# Mutations at the interface between a nanobody and a DUF4258 protein

The surface covered by the binder combines one face of the target's N-terminal helix with neighbouring strands and their loops. It offers nonpolar side chains, positively charged lysines and backbone groups available for hydrogen bonding. The target is a DUF4258 domain-containing protein from Paenibacillaceae, and the binder is a nanobody (VHH). All structures and binding effects described here are computed; none is measured.

Target sequence: MNQDDAILKVIKKLSDLGSYILTNHATDQRIVRGMSIQDVEDVLCNPTKIIRTDVINSISTYKIEGGFKKQRLAVEISGQNVVIVITAMD

Starting nanobody: QVQLQESGGGLVQPGGSLRLSCAASGSIVRYKVVGWYRQAPGKQREPVAISILEDFTEYAEPVKGRFTISRDNAQNKVYLQMNSLKPEDTAVYYCWLLNAQIAPGSWGQGTQVTVSS

Predicted complex (target, then binder):
Amino acid sequence: MNQDDAILKVIKKLSDLGSYILTNHATDQRIVRGMSIQDVEDVLCNPTKIIRTDVINSISTYKIEGGFKKQRLAVEISGQNVVIVITAMD
Amino acid sequence: QVQLQESGGGLVQPGGSLRLSCAASGSIVRYKVVGWYRQAPGKQREPVAISILEDFTEYAEPVKGRFTISRDNAQNKVYLQMNSLKPEDTAVYYCWLLNAQIAPGSWGQGTQVTVSS
């Protein structure tokens, strides 16, 4: 298991427990892109790869792909074991 | 990132046991993933035991039933109990901790385990 696989497993485990939230921006962006909340949850509970990792203010933001529709979200993992959905993306 | 130092390695006969320790320079409670990797001469570093969110543990097939990973958040330590050791377990063992809020994870410096008659 490489580092990306470990990160995806953390996202899945937390998301399966319901430990995730969407920022206001992520809520707006999922609507703009026609993503239901169920689509967002499908990505979070079934993440398959990390497209890119960005570091902003010493925090990693993971662009992940997942779910049946192979949709993409940018997420952070908080120190308090919550997945924070920052935005939805193409 | 915490600094990590492994200990507890050494020379042991086949069938013997060792307990590896990984001491962290600070609090480990926020590290969502703790693991042990190993690297034998001429081989790539490979996972041995991984604990995710303290509830989910994966072991490499060759060590299942023989090795146990654990952590002590109060003492800021991670352990690998290694039983029924075999010559093919000979390697440098590294601990690895991943915060996941911040990537990349942190590696220890390694401890040598040699299993030989």

Residues are numbered sequentially along each chain, without an antibody numbering scheme. In the starting model, the binder's CDR2 lies along the helix, while CDR1 and CDR3 reach both helix and strands. Each candidate carries one new mutation in the binder and is compared with the reference, the best design so far. A mutation is carried forward only if its candidate becomes the reference.

## Gln101Arg

With Gln101Arg, affinity for the target is predicted to fall sharply. The original CDR3 glutamine rests against target Ile59 and Ile77 and forms a backbone-to-backbone hydrogen bond with target Ser60. The mutant cannot be placed reliably on the target, so no particular arginine contact can be blamed.

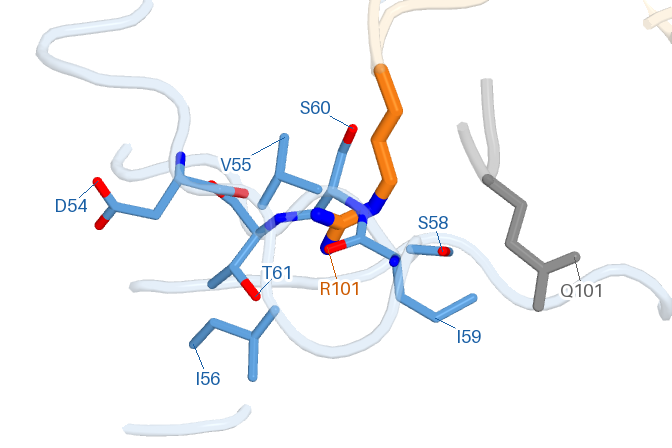
Gln101Arg is laid onto the starting pose, with the old side chain in gray, the new one in orange and target residues, including Ser58, Ile59 and Ser60, in blue. The close-ups each come from a single predicted structure, whose polar contacts are dashed; the description keeps to bonds found in a majority of the models.

## Ala100Leu

The Ala100Leu mutant looks like an improvement in predicted binding and becomes the reference. Alanine at this CDR3 position offers only a backbone hydrogen bond to target Tyr62. Leucine keeps that bond and reaches target Ile7, Val10 and Ile77, probably filling a hydrophobic patch between helix and strand.

Other binder residues adjust. Leu53 gains contact with target Val10, Glu58 with target Met1, and Gln101 with target Gly79. The binder's Lys32 gives up target Val10 and Ile77, along with its hydrogen bond to the backbone of target Ser78.

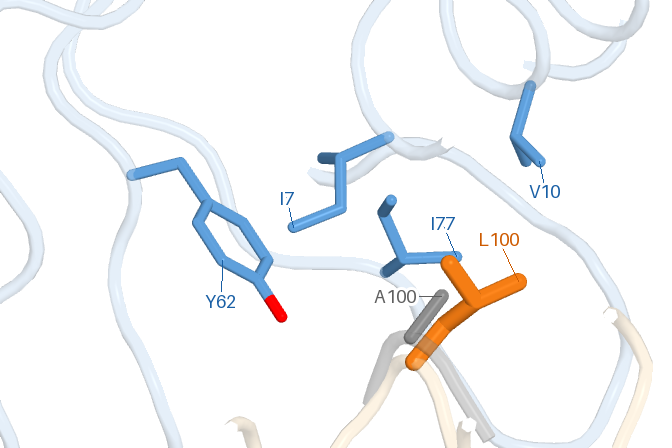
Ala100Leu is shown with target Ile7, Val10, Tyr62 and Ile77.

## Gln101Arg

In short, Gln101Arg on the new reference is expected to bind far worse. Arginine preserves the backbone hydrogen bond with target Ser60, but lies against target Ile59, whereas glutamine in this background meets target Ser78 and Gly79. The longer, charged side chain may fit poorly beside these strands even when the backbone pairing survives.

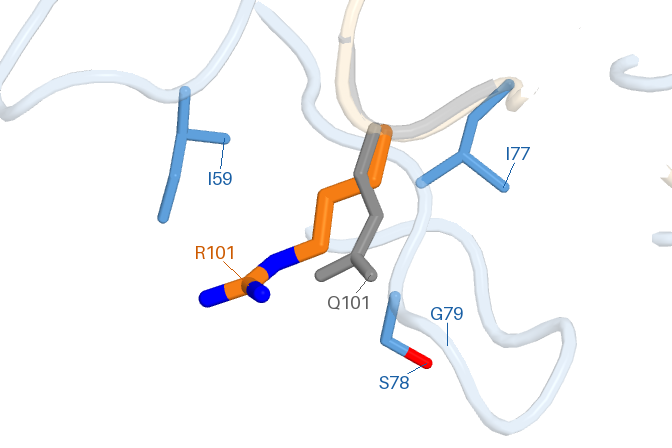
Gln101Arg is shown with target Ile59, Ile77, Ser78 and Gly79.

## Ile52Leu

As far as modelled binding goes, Ile52Leu is beneficial, and the reference becomes Ile52Leu+Ala100Leu. Both isomers at this CDR2 position contact target Lys9 and Val10, but leucine exchanges target Met1 for Lys13. Moving the side-chain branch away from the backbone may ease the fit against the helix; the exchange of contacts alone does not establish the cause.

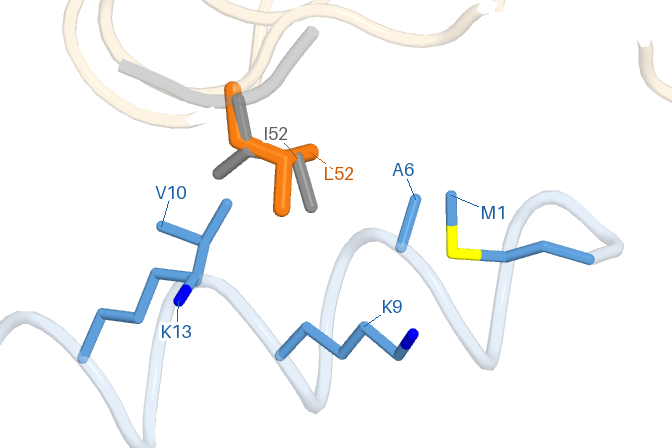
Ile52Leu appears beside target Met1, Ala6, Lys9, Val10 and Lys13.

## Gln101Arg

When Gln101Arg is added to this double mutant, affinity is expected to decrease. Arginine again trades target Ser78 and Gly79 for Ile59 while retaining the backbone bond with target Ser60. The penalty is less severe than before, but its recurrence suggests a local preference for glutamine over arginine.

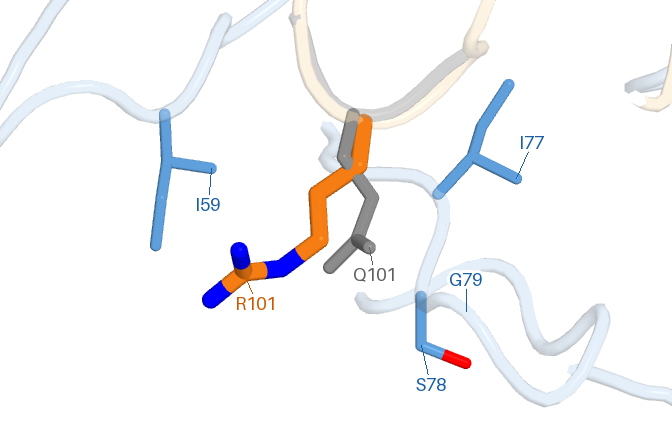
Gln101Arg appears among target Ile59, Ile77, Ser78 and Gly79.

## Leu52Asp

The Leu52Asp mutant looks like a large step backward in predicted affinity. Leucine covers target Lys9, Val10 and Lys13, whereas aspartate only grazes Lys13. The binder's Leu53 also loses target Val10 and Leu14, and its Tyr37 loses a hydrogen bond to the backbone of target Met1. New contacts from binder Asp55 and Phe56 to the two lysines do not compensate. Despite the nearby positive charges, position 52 seems to face a nonpolar surface formed by valine and the lysines' hydrocarbon stems.

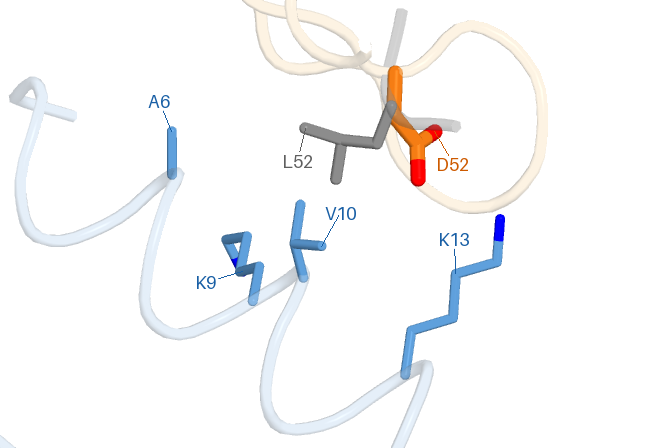
Leu52Asp is shown with target Ala6, Lys9, Val10 and Lys13.

## Gly105Asp

The prediction for Gly105Asp, in brief, is much weaker binding. The backbone of this CDR3 glycine hydrogen-bonds to target Gln3, which aspartate scarcely reaches. Binder Ala103 also loses its contact with target Tyr62, although binder Ile102 gains one with target Ser58. Adding a side chain probably disturbs a loop shape that glycine readily adopts.

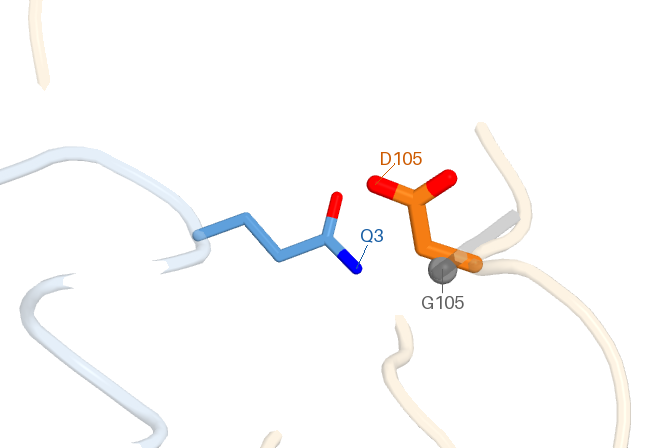
Gly105Asp is shown beside target Gln3.

## Ala103Gly

In terms of computed affinity, Ala103Gly is detrimental. This CDR3 alanine rests on target Tyr62 and hydrogen-bonds through its backbone to target Ser60. Glycine retains only a marginal contact with that serine, which now bonds to the backbone of binder Ile102. Removing the methyl group plausibly costs both packing against the aromatic ring and some rigidity in the loop.

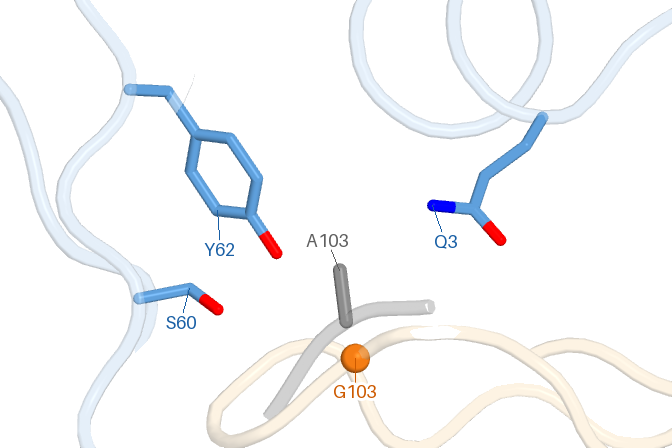
Ala103Gly is drawn with target Gln3, Ser60 and Tyr62.

## Phe56Val

With Phe56Val, affinity is predicted to stay about the same, and the reference is unchanged. Valine at this CDR2 position contacts target Lys13, as phenylalanine does. That lysine loses binder Leu52 but gains binder Leu53 and Asp55, the latter forming a salt bridge. The aromatic ring appears dispensable, perhaps because the flexible lysine finds other partners.

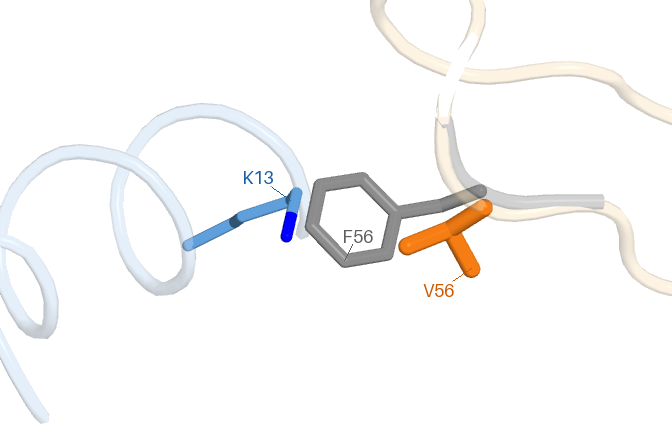
Phe56Val is shown beside target Lys13.

## Lys32Arg

The Lys32Arg mutant appears to be a setback for modelled binding. In the reference, this CDR1 lysine only brushes target Gly79 and Asn81. Arginine keeps the positive charge and adds a hydrogen bond to the backbone of target Gly79, so the contacts do not explain the decline.

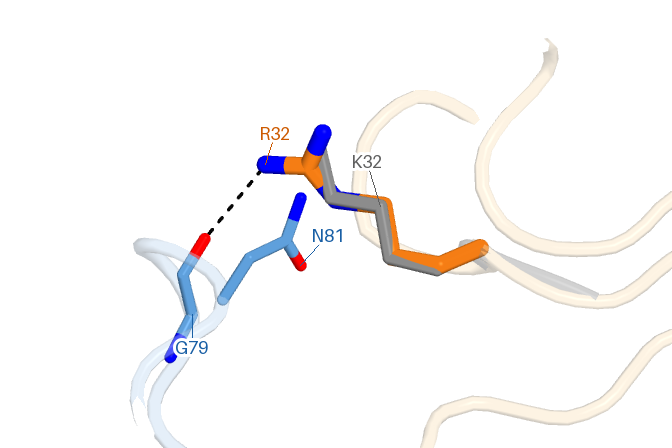
Lys32Arg is drawn with target Gly79 and Asn81.

## Gly105Asn

Put briefly, Gly105Asn is expected to weaken binding greatly. Asparagine makes a hydrogen bond to target Gln3 in place of glycine's backbone bond, but binder Ala103 again loses target Tyr62. Since neutral asparagine and charged aspartate both fare badly, the likelier difficulty is accommodating a side chain at this point in the loop.

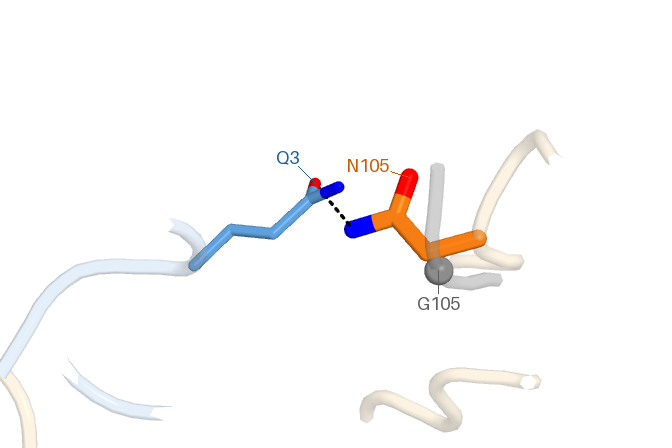
Gly105Asn appears next to target Gln3.

## Phe56Glu

Where predicted binding is concerned, Phe56Glu is neutral and is not retained. Glutamate replaces the ring's packing against target Lys13 with a salt bridge. The lysine also pairs with binder Asp55 and shifts from binder Leu52 to Leu53. The charges are complementary, but their attraction may only offset the lost packing and the cost of shedding water.

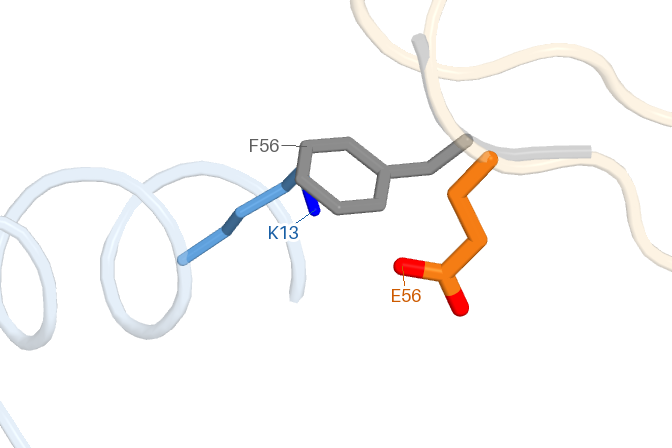
Phe56Glu is drawn with target Lys13.

## Leu52Met

Following Leu52Met, affinity is expected to remain roughly level, so leucine stays. Methionine keeps target Lys9 and Val10 and reaches target Met1 instead of Lys13. These are the same partners that the less favorable isoleucine has, so partners alone cannot account for the ranking. Taken together, the variants suggest a preference for a hydrophobic side chain that does not branch next to the backbone.

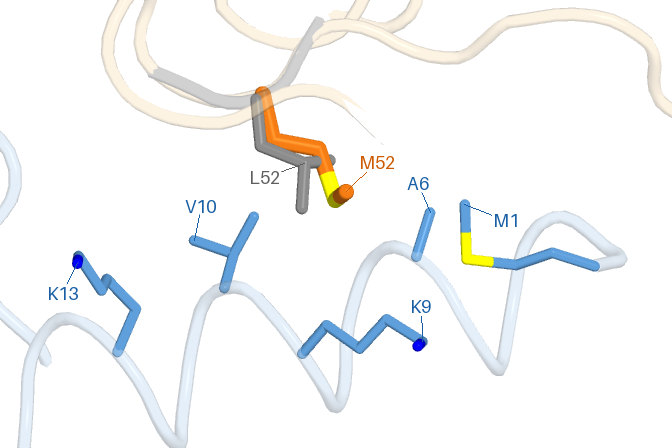
Leu52Met is shown with target Met1, Ala6, Lys9, Val10 and Lys13.

## Phe56His

The Phe56His mutant looks about equal to the reference in predicted affinity and is not carried forward. Histidine lies against target Lys13, which once more moves from binder Leu52 to Leu53 and forms a salt bridge with binder Asp55. Similar outcomes for such different side chains suggest that position 56 is permissive.

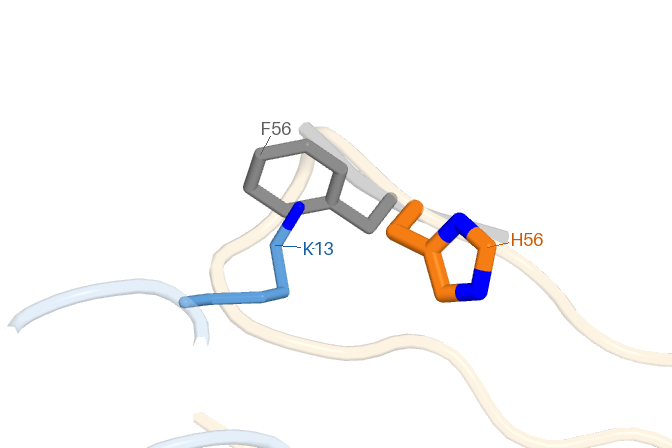
Phe56His appears next to target Lys13.

## Leu98Tyr

For Leu98Tyr, the prediction comes down to far poorer binding. This CDR3 leucine sits against target Gln3 and Ile7. Tyrosine retains Ile7 and hydrogen-bonds to target Tyr62, but binder Ala103 loses its packing on that residue and binder Gly105 loses its backbone bond to target Gln3. The bulky ring probably displaces the later part of the loop.

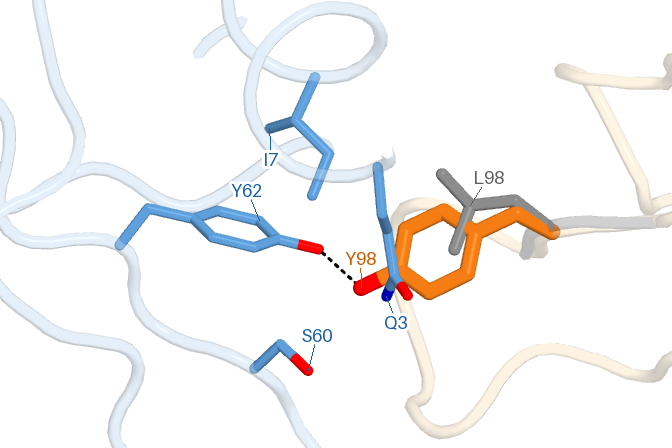
Leu98Tyr is shown with target Gln3, Ile7, Ser60 and Tyr62.

## Leu98Gln

As regards computed binding, Leu98Gln is strongly detrimental. Leucine's packing gives way to glancing contacts with target Ile7 and Tyr62. Binder Ala103 and Gly105 lose the same interactions as with tyrosine, and a new contact between binder Trp107 and target Gln3 does not make up for them. Glutamine is close to leucine in size, which suggests that nonpolar character matters alongside shape in supporting the loop.

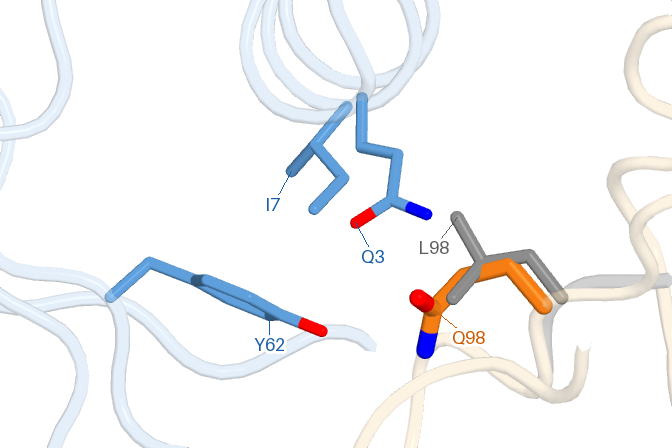
Leu98Gln is drawn with target Gln3, Ile7 and Tyr62.

## Leu53Ile

With Leu53Ile, affinity for the target is predicted to decrease. Either isomer at this CDR2 position contacts target Val10 and Leu14, and the differences arise elsewhere. Binder Leu52 gains target Ala6, but both it and binder Phe56 lose target Lys13, while binder Leu100 loses target Ile7. Branching near the backbone may shift how the nanobody sits on the helix.

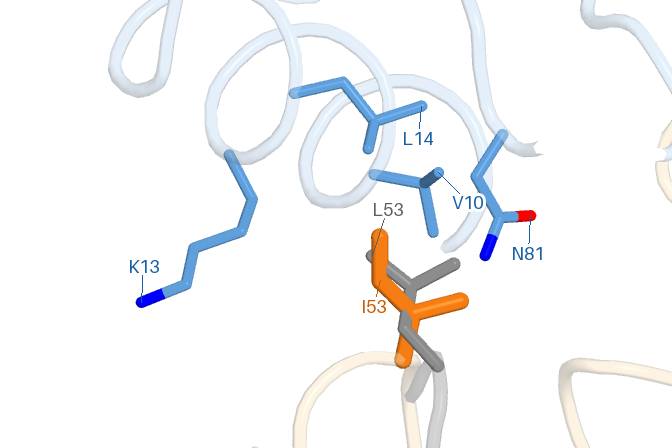
Leu53Ile appears with target Val10, Lys13, Leu14 and Asn81.

## Lys32Asn

The Lys32Asn mutant looks like a step backward in modelled affinity. Asparagine hydrogen-bonds to target Asn81, which lysine only skims. Meanwhile, binder Gln101 exchanges target Ser78 for Ile59, and binder Leu98 loses target Ile7. As with arginine, a new hydrogen bond brings no net benefit; here the cost may lie in altered CDR3 packing.

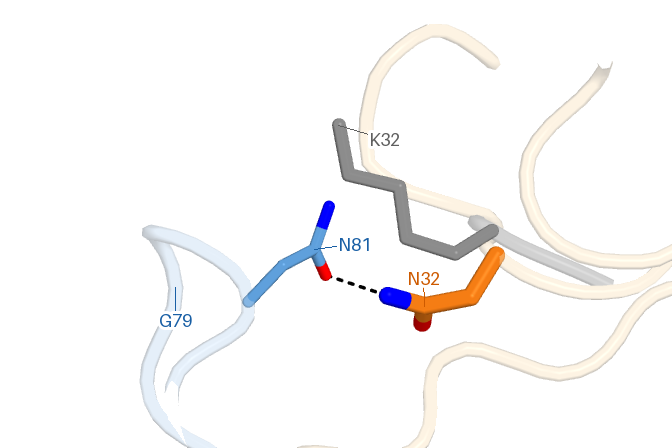
Lys32Asn is shown beside target Gly79 and Asn81.

## Glu58Trp

In sum, Glu58Trp is expected to weaken binding. The CDR2 glutamate lies along target Lys9 and forms a salt bridge with it, whereas tryptophan contacts target Met1. Binder Phe56 picks up target Lys9, and binder Leu52 loses target Lys13. The added nonpolar surface apparently cannot replace the charge pair.

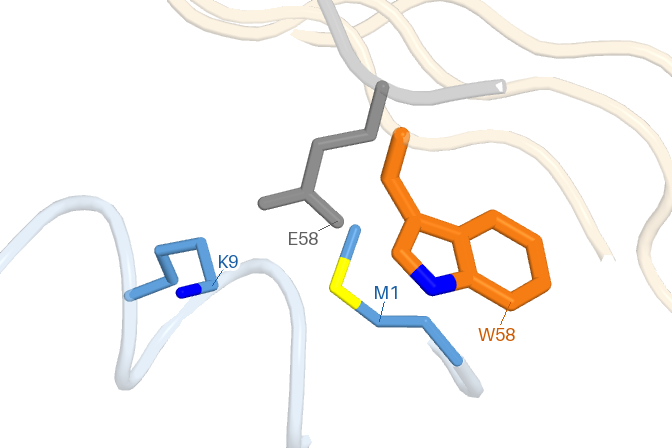
Glu58Trp is drawn with target Met1 and Lys9.

## The resulting design and the target's preferences

The best design overall is Ile52Leu+Ala100Leu. It is predicted to bind far better than the starting nanobody, although confidence in its modelled interface is only moderate.

Final sequence: QVQLQESGGGLVQPGGSLRLSCAASGSIVRYKVVGWYRQAPGKQREPVAISLLEDFTEYAEPVKGRFTISRDNAQNKVYLQMNSLKPEDTAVYYCWLLNLQIAPGSWGQGTQVTVSS

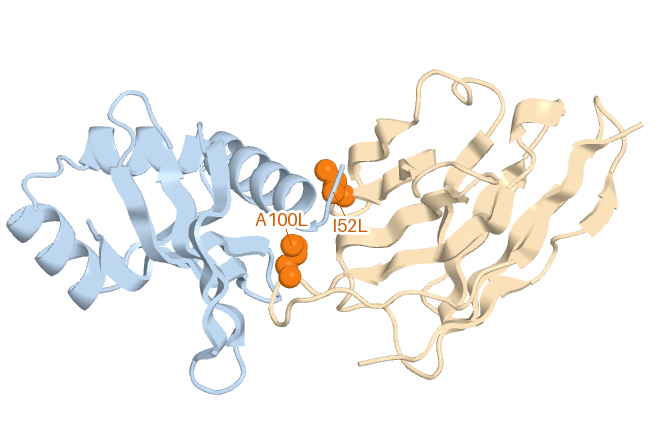
The final complex is shown with the target in pale blue, the binder in pale orange and the side chains of Ile52Leu+Ala100Leu as orange spheres.

The predictions favor a binder that covers the target's helix and adjoining strands with well-fitted aliphatic side chains. Leucine is preferred at binder position 100, against target Ile7, Val10 and Ile77; at 98, against target Gln3 and Ile7; and at 53, against target Val10 and Leu14. Position 52 accepts leucine or methionine.

Around this core, the models favor preserving the CDR3 backbone hydrogen bonds, with binder Gln101 and Ala103 engaging target Ser60 and binder Gly105 engaging target Gln3. They also favor binder Glu58 opposite target Lys9, and lysine at binder position 32 despite its sparse contacts. Position 56 tolerates every replacement tried. Binder Tyr37 and Ile50 meet target Met1, and binder Trp96 meets target Gln3, but their preferences are untested.

The changes to avoid most, according to the predictions, are aspartate at binder position 52, tyrosine or glutamine at 98, arginine at 101, and aspartate or asparagine at 105. Isoleucine at 52 or 53, tryptophan at 58 and glycine at 103 are also disfavored. On this surface, an added hydrogen bond is not expected to repay disturbed packing or a displaced CDR3 loop.